Researcher: The target is GTP cyclohydrolase 1 feedback regulatory protein from Neoptera, possibly one domain of it: MEPVKNVPECLPVNFTYVAVKASLYASDSSVFGLDEAETKALVKKFSNYQKPVINGILLKAAPMEVVNALSQLGYRVVATTGEAEIVWTMQREIL

The starting design is a 79-residue minibinder: SFEEIVRALRASAEESSNMSPESIDSFVELVVELLESAAKESNPERRERIIRTLRSIFRHQGLDVAVLDEAIRLALRES

Predicted starting complex, target first:
Amino acid sequence: MEPVKNVPECLPVNFTYVAVKASLYASDSSVFGLDEAETKALVKKFSNYQKPVINGILLKAAPMEVVNALSQLGYRVVATTGEAEIVWTMQREIL
Amino acid sequence: SFEEIVRALRASAEESSNMSPESIDSFVELVVELLESAAKESNPERRERIIRTLRSIFRHQGLDVAVLDEAIRLALRES
Repeated sequence: MEPVKNVPECLPVNFTYVAVKASLYASDSSVFGLDEAETKALVKKFSNYQKPVINGILLKAAPMEVVNALSQLGYRVVATTGEAEIVWTMQREIL
Repeated sequence: SFEEIVRALRASAEESSNMSPESIDSFVELVVELLESAAKESNPERRERIIRTLRSIFRHQGLDVAVLDEAIRLALRES
């Protein structure tokens, strides 16, 4: 019986990325990489407040609240880095 | 009306997922906001991008895309 070939050949898979930055202790989080519609949805969810920062926005939400909301939008965490402040890098497949 | 869309989306999430009631409320709120953005978007390329996002979300959650497609159709018709 021949083995089953489950390895796809070099198919392009495209992702979009966002990043969440905050200390775990923070009540505010910076978010980078959201498009306009996603920004609107998250701002409305988190107190209708946003503050522009360079390349992103500040939301009045603790970082895990933001990460969980982004997970509902189809993002998944693929990397974390940091010590005092942590960056969660999240990706979603582009269809 | 958007009220009918909300009820259909909520029912779909309740029937097809293991989300808690609080998580379902949060999820429906996010989806409705994206639908409203798509309905208000005049640029067809940007509107299609929002629609692709919605479909990706439904696939990620294991939800019936047919329910989403009907919600999209209704939202765009009312705009």

Where do they meet?

Modeller: Binder helix 2 lies against the target's Ala37, Ala41, Lys44, Lys45, Gln72 and Leu73, while helix 3 also reaches its Gly74, Arg92 and Leu95. Every structure and binding outcome here comes from computation, not experiment.

Researcher: What does threonine in place of binder Ser37 do? That helix 2 serine grazes target Ala37 and Lys40.

Modeller: The modelled interface is about the same, so serine stays. Threonine rests against target Ala37, apparently to little benefit.

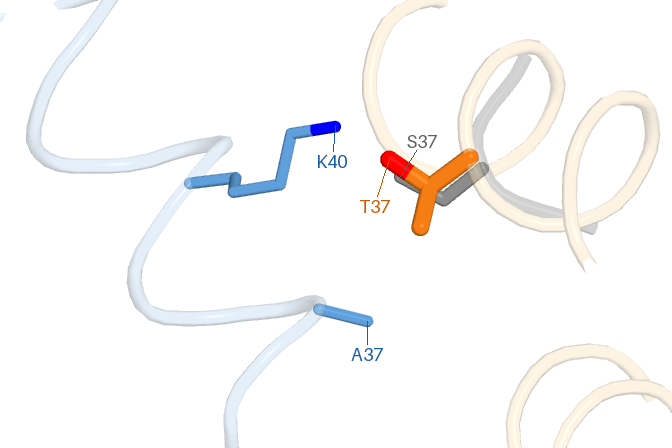
Threonine (orange) in place of binder Ser37 (gray), with target Ala37 and Lys40 (blue). Only one of the repeated predictions is pictured each time, with dashes for its possible hydrogen bonds; some don't hold up in repeat predictions, and the text doesn't count them.

Researcher: And arginine in place of Ser56, which meets target Leu95 from helix 3?

Modeller: It is predicted to impair binding greatly. Arginine reaches target Ile94 and Leu95, but binder Arg59 loses Leu95, perhaps crowded out by another long, positive side chain.

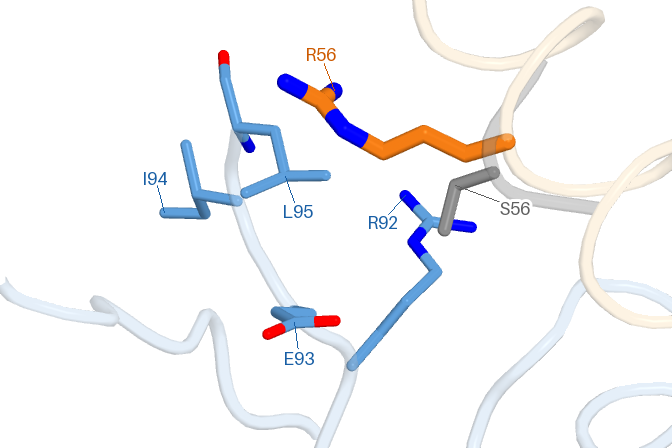
Arginine in place of Ser56, with target Arg92 through Leu95.

Researcher: Binder Leu30, in helix 2, touches target Ala41, Lys45 and Leu73. What about isoleucine in its place?

Modeller: Predicted binding hardly changes, and leucine stays. Isoleucine keeps target Lys45 and Leu73 but loses Ala41; a similar hydrophobic side chain seems tolerated.

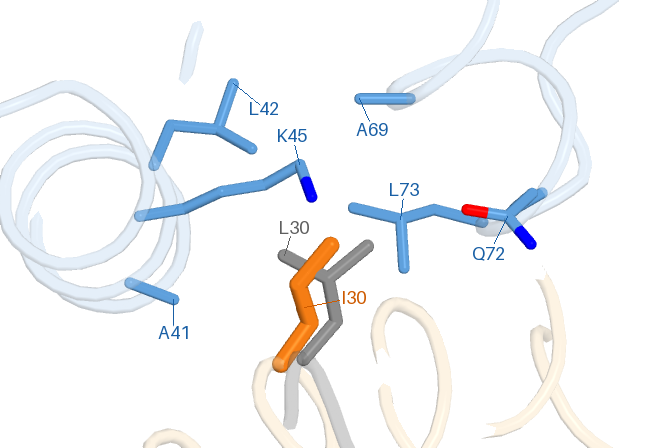
Isoleucine in place of Leu30, with target Ala41, Lys45 and Leu73.

Researcher: How does threonine in place of Ser26 fare? This helix 2 serine hydrogen-bonds to target Lys45 and Gln72.

Modeller: The modelled interface improves, making this variant the current lead. Threonine trades those bonds for packing against target Lys45, Ala69 and Gln72, and binder Glu29 gains a salt bridge to Lys45. The added methyl group may fill space here.

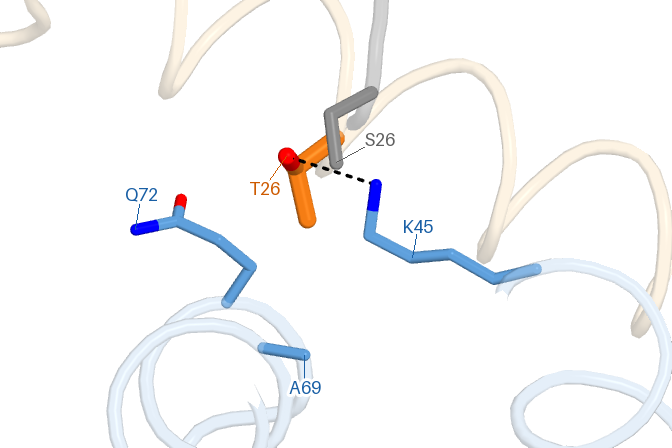
Threonine in place of Ser26, with target Lys45, Ala69 and Gln72.

Researcher: What about methionine in place of Leu30, which now also touches target Ala69?

Modeller: The modelled interaction gets weaker. Methionine exchanges target Lys45 for Gln72, while binder Thr26 loses Gln72. The longer chain may intrude on its neighbour in a way leucine and isoleucine do not.

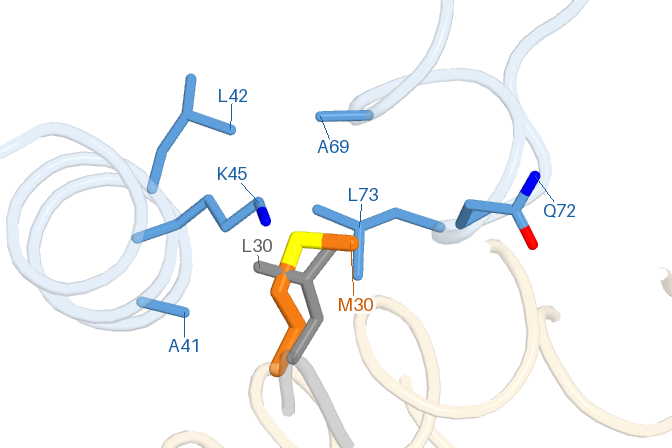
Methionine in place of Leu30, with target Ala41, Lys45, Ala69, Gln72 and Leu73.

Researcher: Suppose histidine goes in place of both Phe27 and Gln61. Phe27 skims target Gln72; Gln61, in helix 3, hydrogen-bonds to it and to the target's Ser71 backbone.

Modeller: The pair is predicted to improve binding, and both join the current lead. His27 remains marginal, while His61 lies against target Gln72 and hydrogen-bonds to its backbone and side chain. Binder Thr53 and Ser56 also gain contact with target Arg92. The fit around Gln72 may help, but neither edit is tested alone.

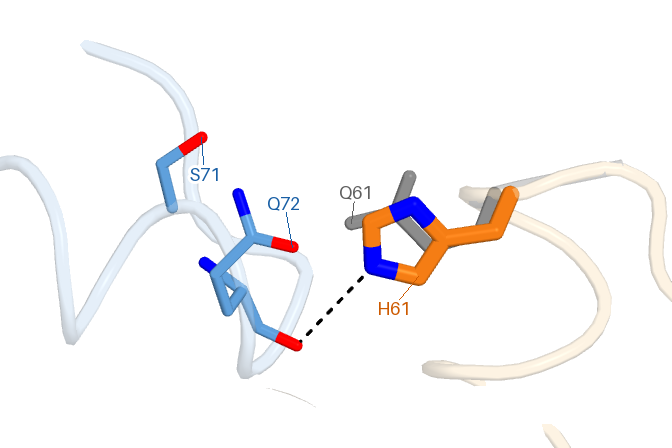
Histidine in place of Gln61, with target Ser71 and Gln72.

Researcher: In helix 3, take methionine in place of Arg55, which grazes target Leu95, and tyrosine in place of His60, which covers target Gly74.

Modeller: The modelled interface holds level, and neither is kept. Both new residues repeat the old contacts, so the larger ring seems to add little.

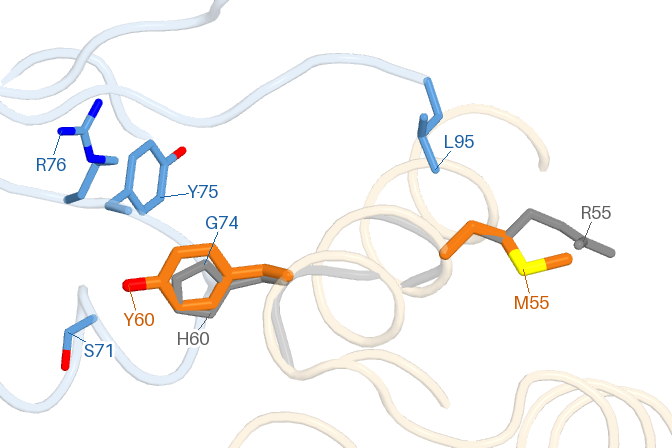
Tyrosine in place of His60 and methionine in place of Arg55, with target Gly74 and Leu95.

Researcher: And tyrosine in place of Arg52, with serine in place of Thr53? In helix 3, Arg52 scarcely reaches target Leu95, while Thr53 touches and hydrogen-bonds to target Arg92.

Modeller: The modelled interface deteriorates sharply. Tyrosine contacts target Ile94 and Leu95, bonding to the latter's backbone. Serine keeps the Arg92 bond without the packing, and binder Ser56 loses its bond to the target's Glu93 backbone. Those losses may outweigh the gains.

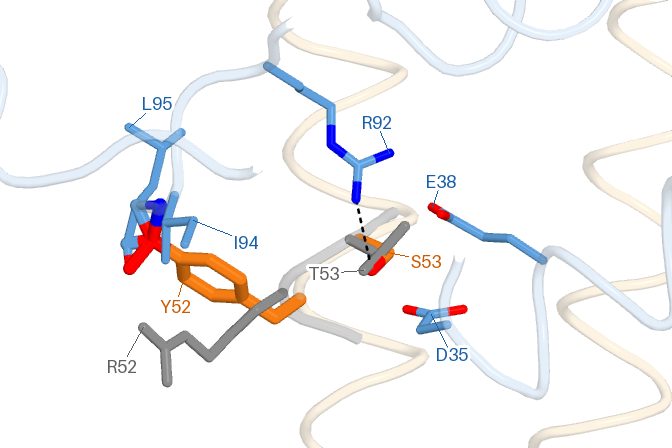
Serine in place of Thr53 and tyrosine in place of Arg52, with target Arg92, Ile94 and Leu95.

Researcher: What if serine returns in place of Thr26, which now leans on target Lys45 and Gln72?

Modeller: That is predicted to impair binding. Serine makes only a hydrogen bond to Lys45, suggesting again that threonine's packing helps in this setting.

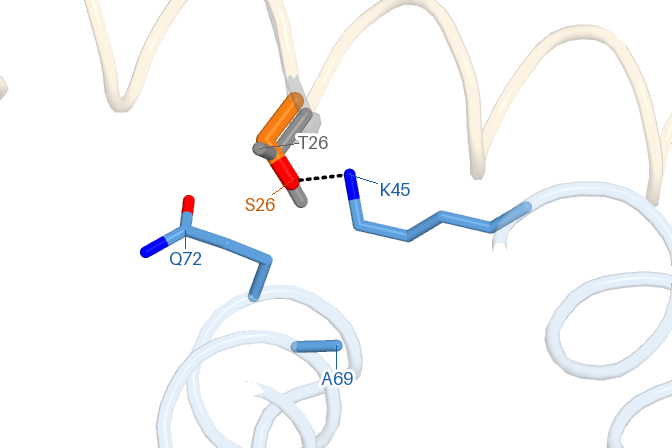
Serine in place of Thr26, with target Lys45, Ala69 and Gln72.

Researcher: Consider isoleucine in place of Arg52, at the edge of target Leu95, and arginine in place of Ile57, which sits against target Leu73 from helix 3.

Modeller: The modelled interaction gets far weaker. The binder cannot be placed reliably, so its contacts are unknown. Burying a charge against Leu73 is a plausible cause, though the edits are not separated.

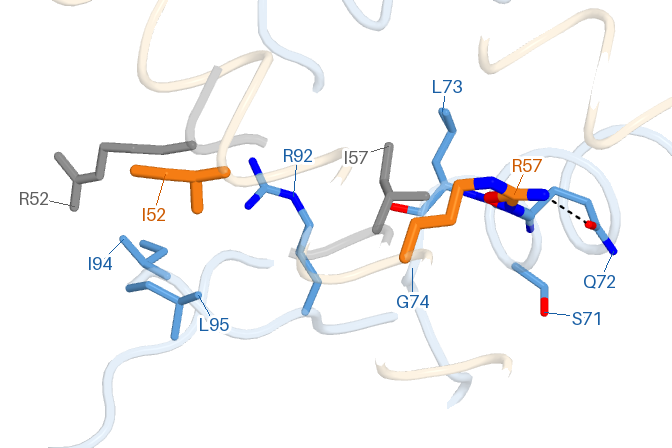
Arginine in place of Ile57 and isoleucine in place of Arg52, with target Leu73, Arg92 and Leu95.

Researcher: How about lysine in place of His27 and tyrosine in place of helix 3's Arg49? The old residues only brush target Gln72 and Asp35, respectively.

Modeller: Together they are predicted to impair binding severely. Lysine hydrogen-bonds to Gln72 and tyrosine rests on Asp35, but target Arg92 loses its bond to binder Thr53 and its contact with Ser56. Removing a positive charge near the aspartate may also cost something.

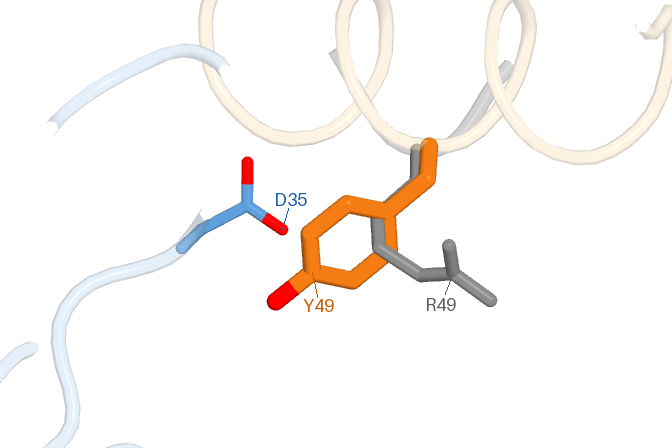
Tyrosine in place of Arg49, with target Asp35.

Researcher: What does aspartate in place of Ser37 do, where serine lightly touches target Ala37 and Lys40?

Modeller: The modelled interface deteriorates greatly. The contacts stay just as faint and do not explain it. Since threonine is tolerated, the negative charge may be responsible.

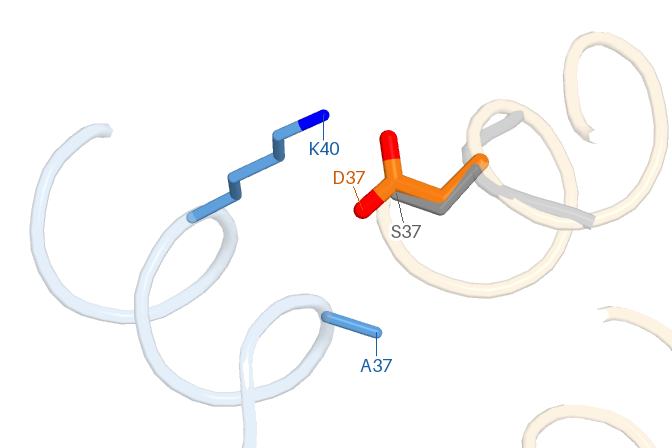
Aspartate in place of binder Ser37, with target Ala37 and Lys40.

Researcher: And serine in place of His60, against target Gly74?

Modeller: Predicted binding is essentially unchanged, so histidine stays. Serine keeps the contact and bonds to Gly74's backbone. Elsewhere, gains at target Glu36 and Glu38 may offset losses at Arg92.

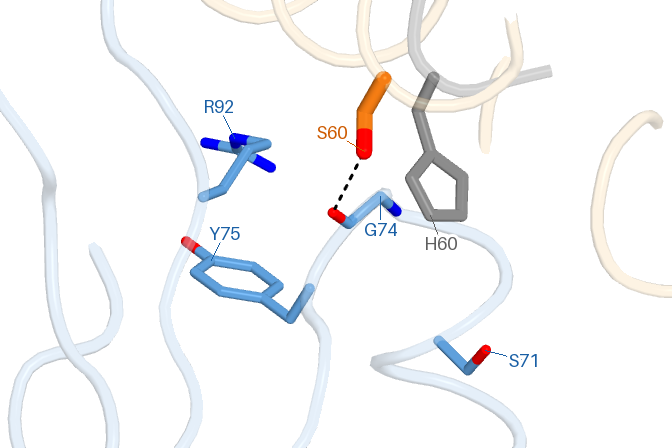
Serine in place of His60, with target Gly74 and Arg92.

Researcher: What about alanine in place of His60, at that same glycine contact?

Modeller: The modelled interaction gets stronger, and alanine enters the current lead. It still touches target Gly74. Binder His27 bonds to the target's Gln72 backbone, and Leu30 and Leu34 reach target Leu42 and Glu38, respectively, although Arg92 contacts are lost. Given the serine and tyrosine variants, being both small and nonpolar may be what helps.

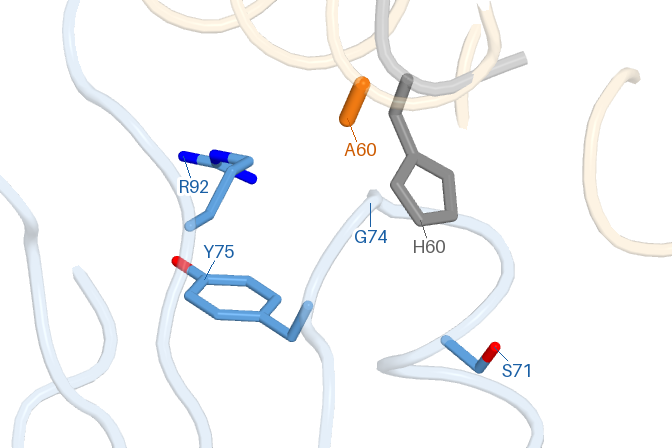
Alanine in place of His60, with target Gly74 and Arg92.

Researcher: Take serine in place of Thr26 with asparagine in place of Thr53. Thr26 currently contacts target Lys45, Ala69 and Gln72, and Thr53 contacts target Glu38.

Modeller: The modelled interface improves, and the current lead takes both. Ser26 hydrogen-bonds to target Lys45 and Gln72 and lies against the latter; Asn53 hydrogen-bonds to target Glu38. Since serine alone fares worse in an earlier setting, the asparagine may contribute, but no variant isolates it.

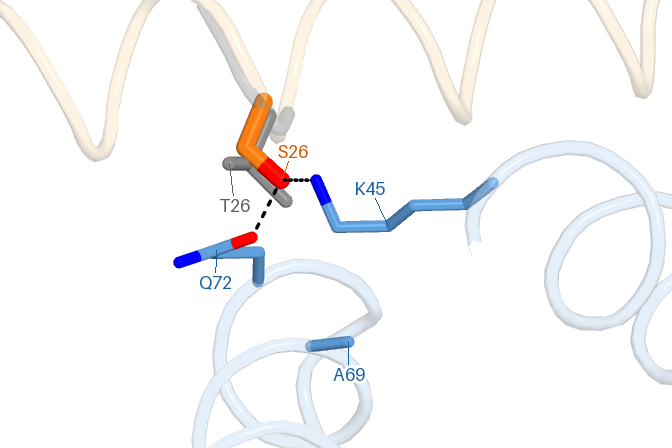
Serine in place of Thr26, with target Lys45, Ala69 and Gln72.

Researcher: With that serine bonded to Lys45 and Gln72, what about valine in place of Ser26, plus glutamine in place of Glu33? This helix 2 glutamate touches target Ala41 and forms a salt bridge with target Lys44.

Modeller: The modelled interaction gets much weaker. Valine packs as threonine does but has no hydroxyl, and glutamine keeps its packing without the salt bridge. Binder Asn53 also loses its bond to target Glu38. These polar losses probably matter, in unknown proportions.

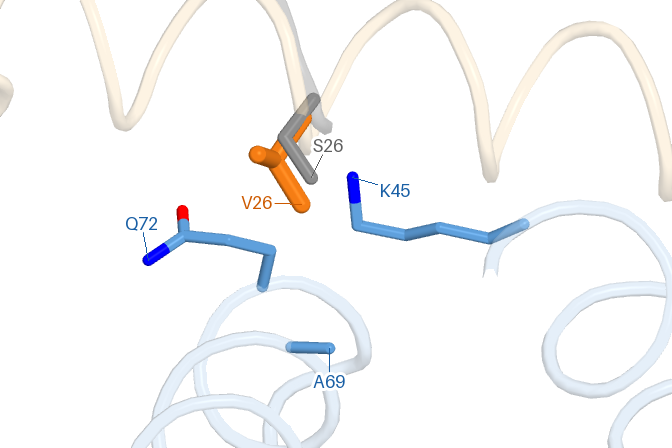
Valine in place of Ser26, with target Lys45, Ala69 and Gln72.

Researcher: And asparagine in place of that same Ser26, with methionine in place of Arg52, which now rests on target Leu95?

Modeller: This variant is predicted to impair binding. Methionine keeps the Leu95 contact. Asn26 bonds to target Lys45 but only touches Gln72, and Asn53 again loses its bond to target Glu38. The missing hydrogen bonds may be the reason.

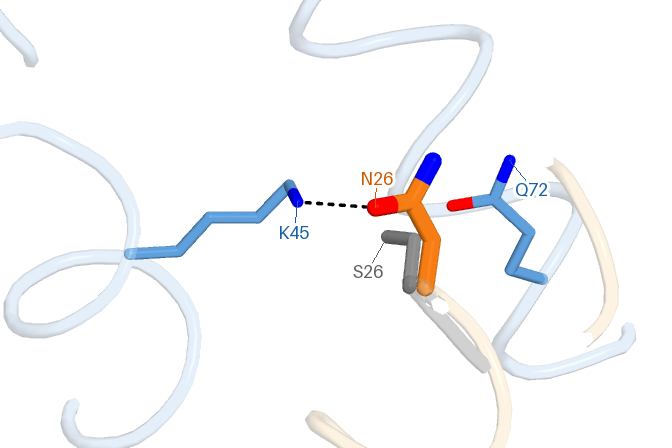
Asparagine in place of Ser26, with target Lys45 and Gln72.

Researcher: What about glutamine in place of binder Glu36, a helix 2 residue with no lasting target contact?

Modeller: The modelled interface stays much the same, and the edit is not kept. Glutamine finds no consistent partner either, which probably explains it.

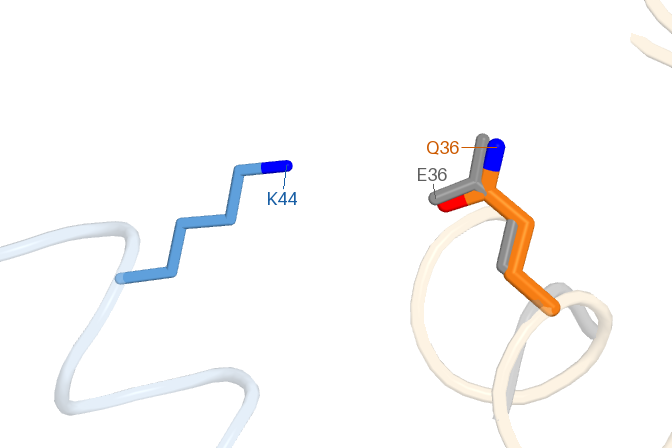
Glutamine in place of binder Glu36, with target Lys44.

Researcher: Which design comes out best overall?

Modeller: The one carrying His27, Asn53, Ala60 and His61, with position 26 back at serine. Its interface is confidently predicted and far better than the starting one: SFEEIVRALRASAEESSNMSPESIDSHVELVVELLESAAKESNPERRERIIRNLRSIFRAHGLDVAVLDEAIRLALRES

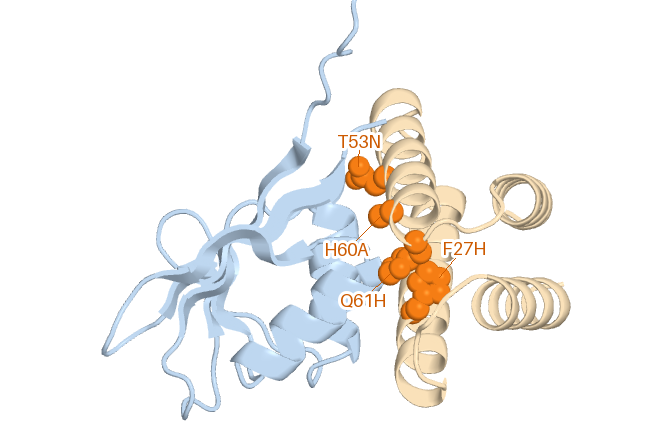
The final complex, with the target pale blue, the binder pale orange and side chains that differ from the start as orange spheres.

Researcher: So what does this target want from a binder?

Modeller: The predictions favor a hydrophobic centre, with leucine or isoleucine at binder position 30 and Ile57 against target Leu73, and Leu34 and Ile50 against target Ala37. They prefer small, nonpolar alanine at position 60, over target Gly74.

Around that centre they favor polar partners: acidic Glu29 and Glu33 for target Lys45 and Lys44, Ser26, His27 and His61 around target Gln72, and Asn53 for target Glu38. Position 26 seems to suit a small hydroxyl-bearing residue, threonine or serine depending on its surroundings. At the target's tail, binder Ser56 bonds to the backbone and Arg59 pairs with target Glu93.

The predictions disfavor arginine at binder position 56, aspartate at 37 and methionine at 30. From paired edits only, they also caution against a charge at 57, neutralizing Glu33, and tyrosine at 49 or 52, even where those rings add contacts.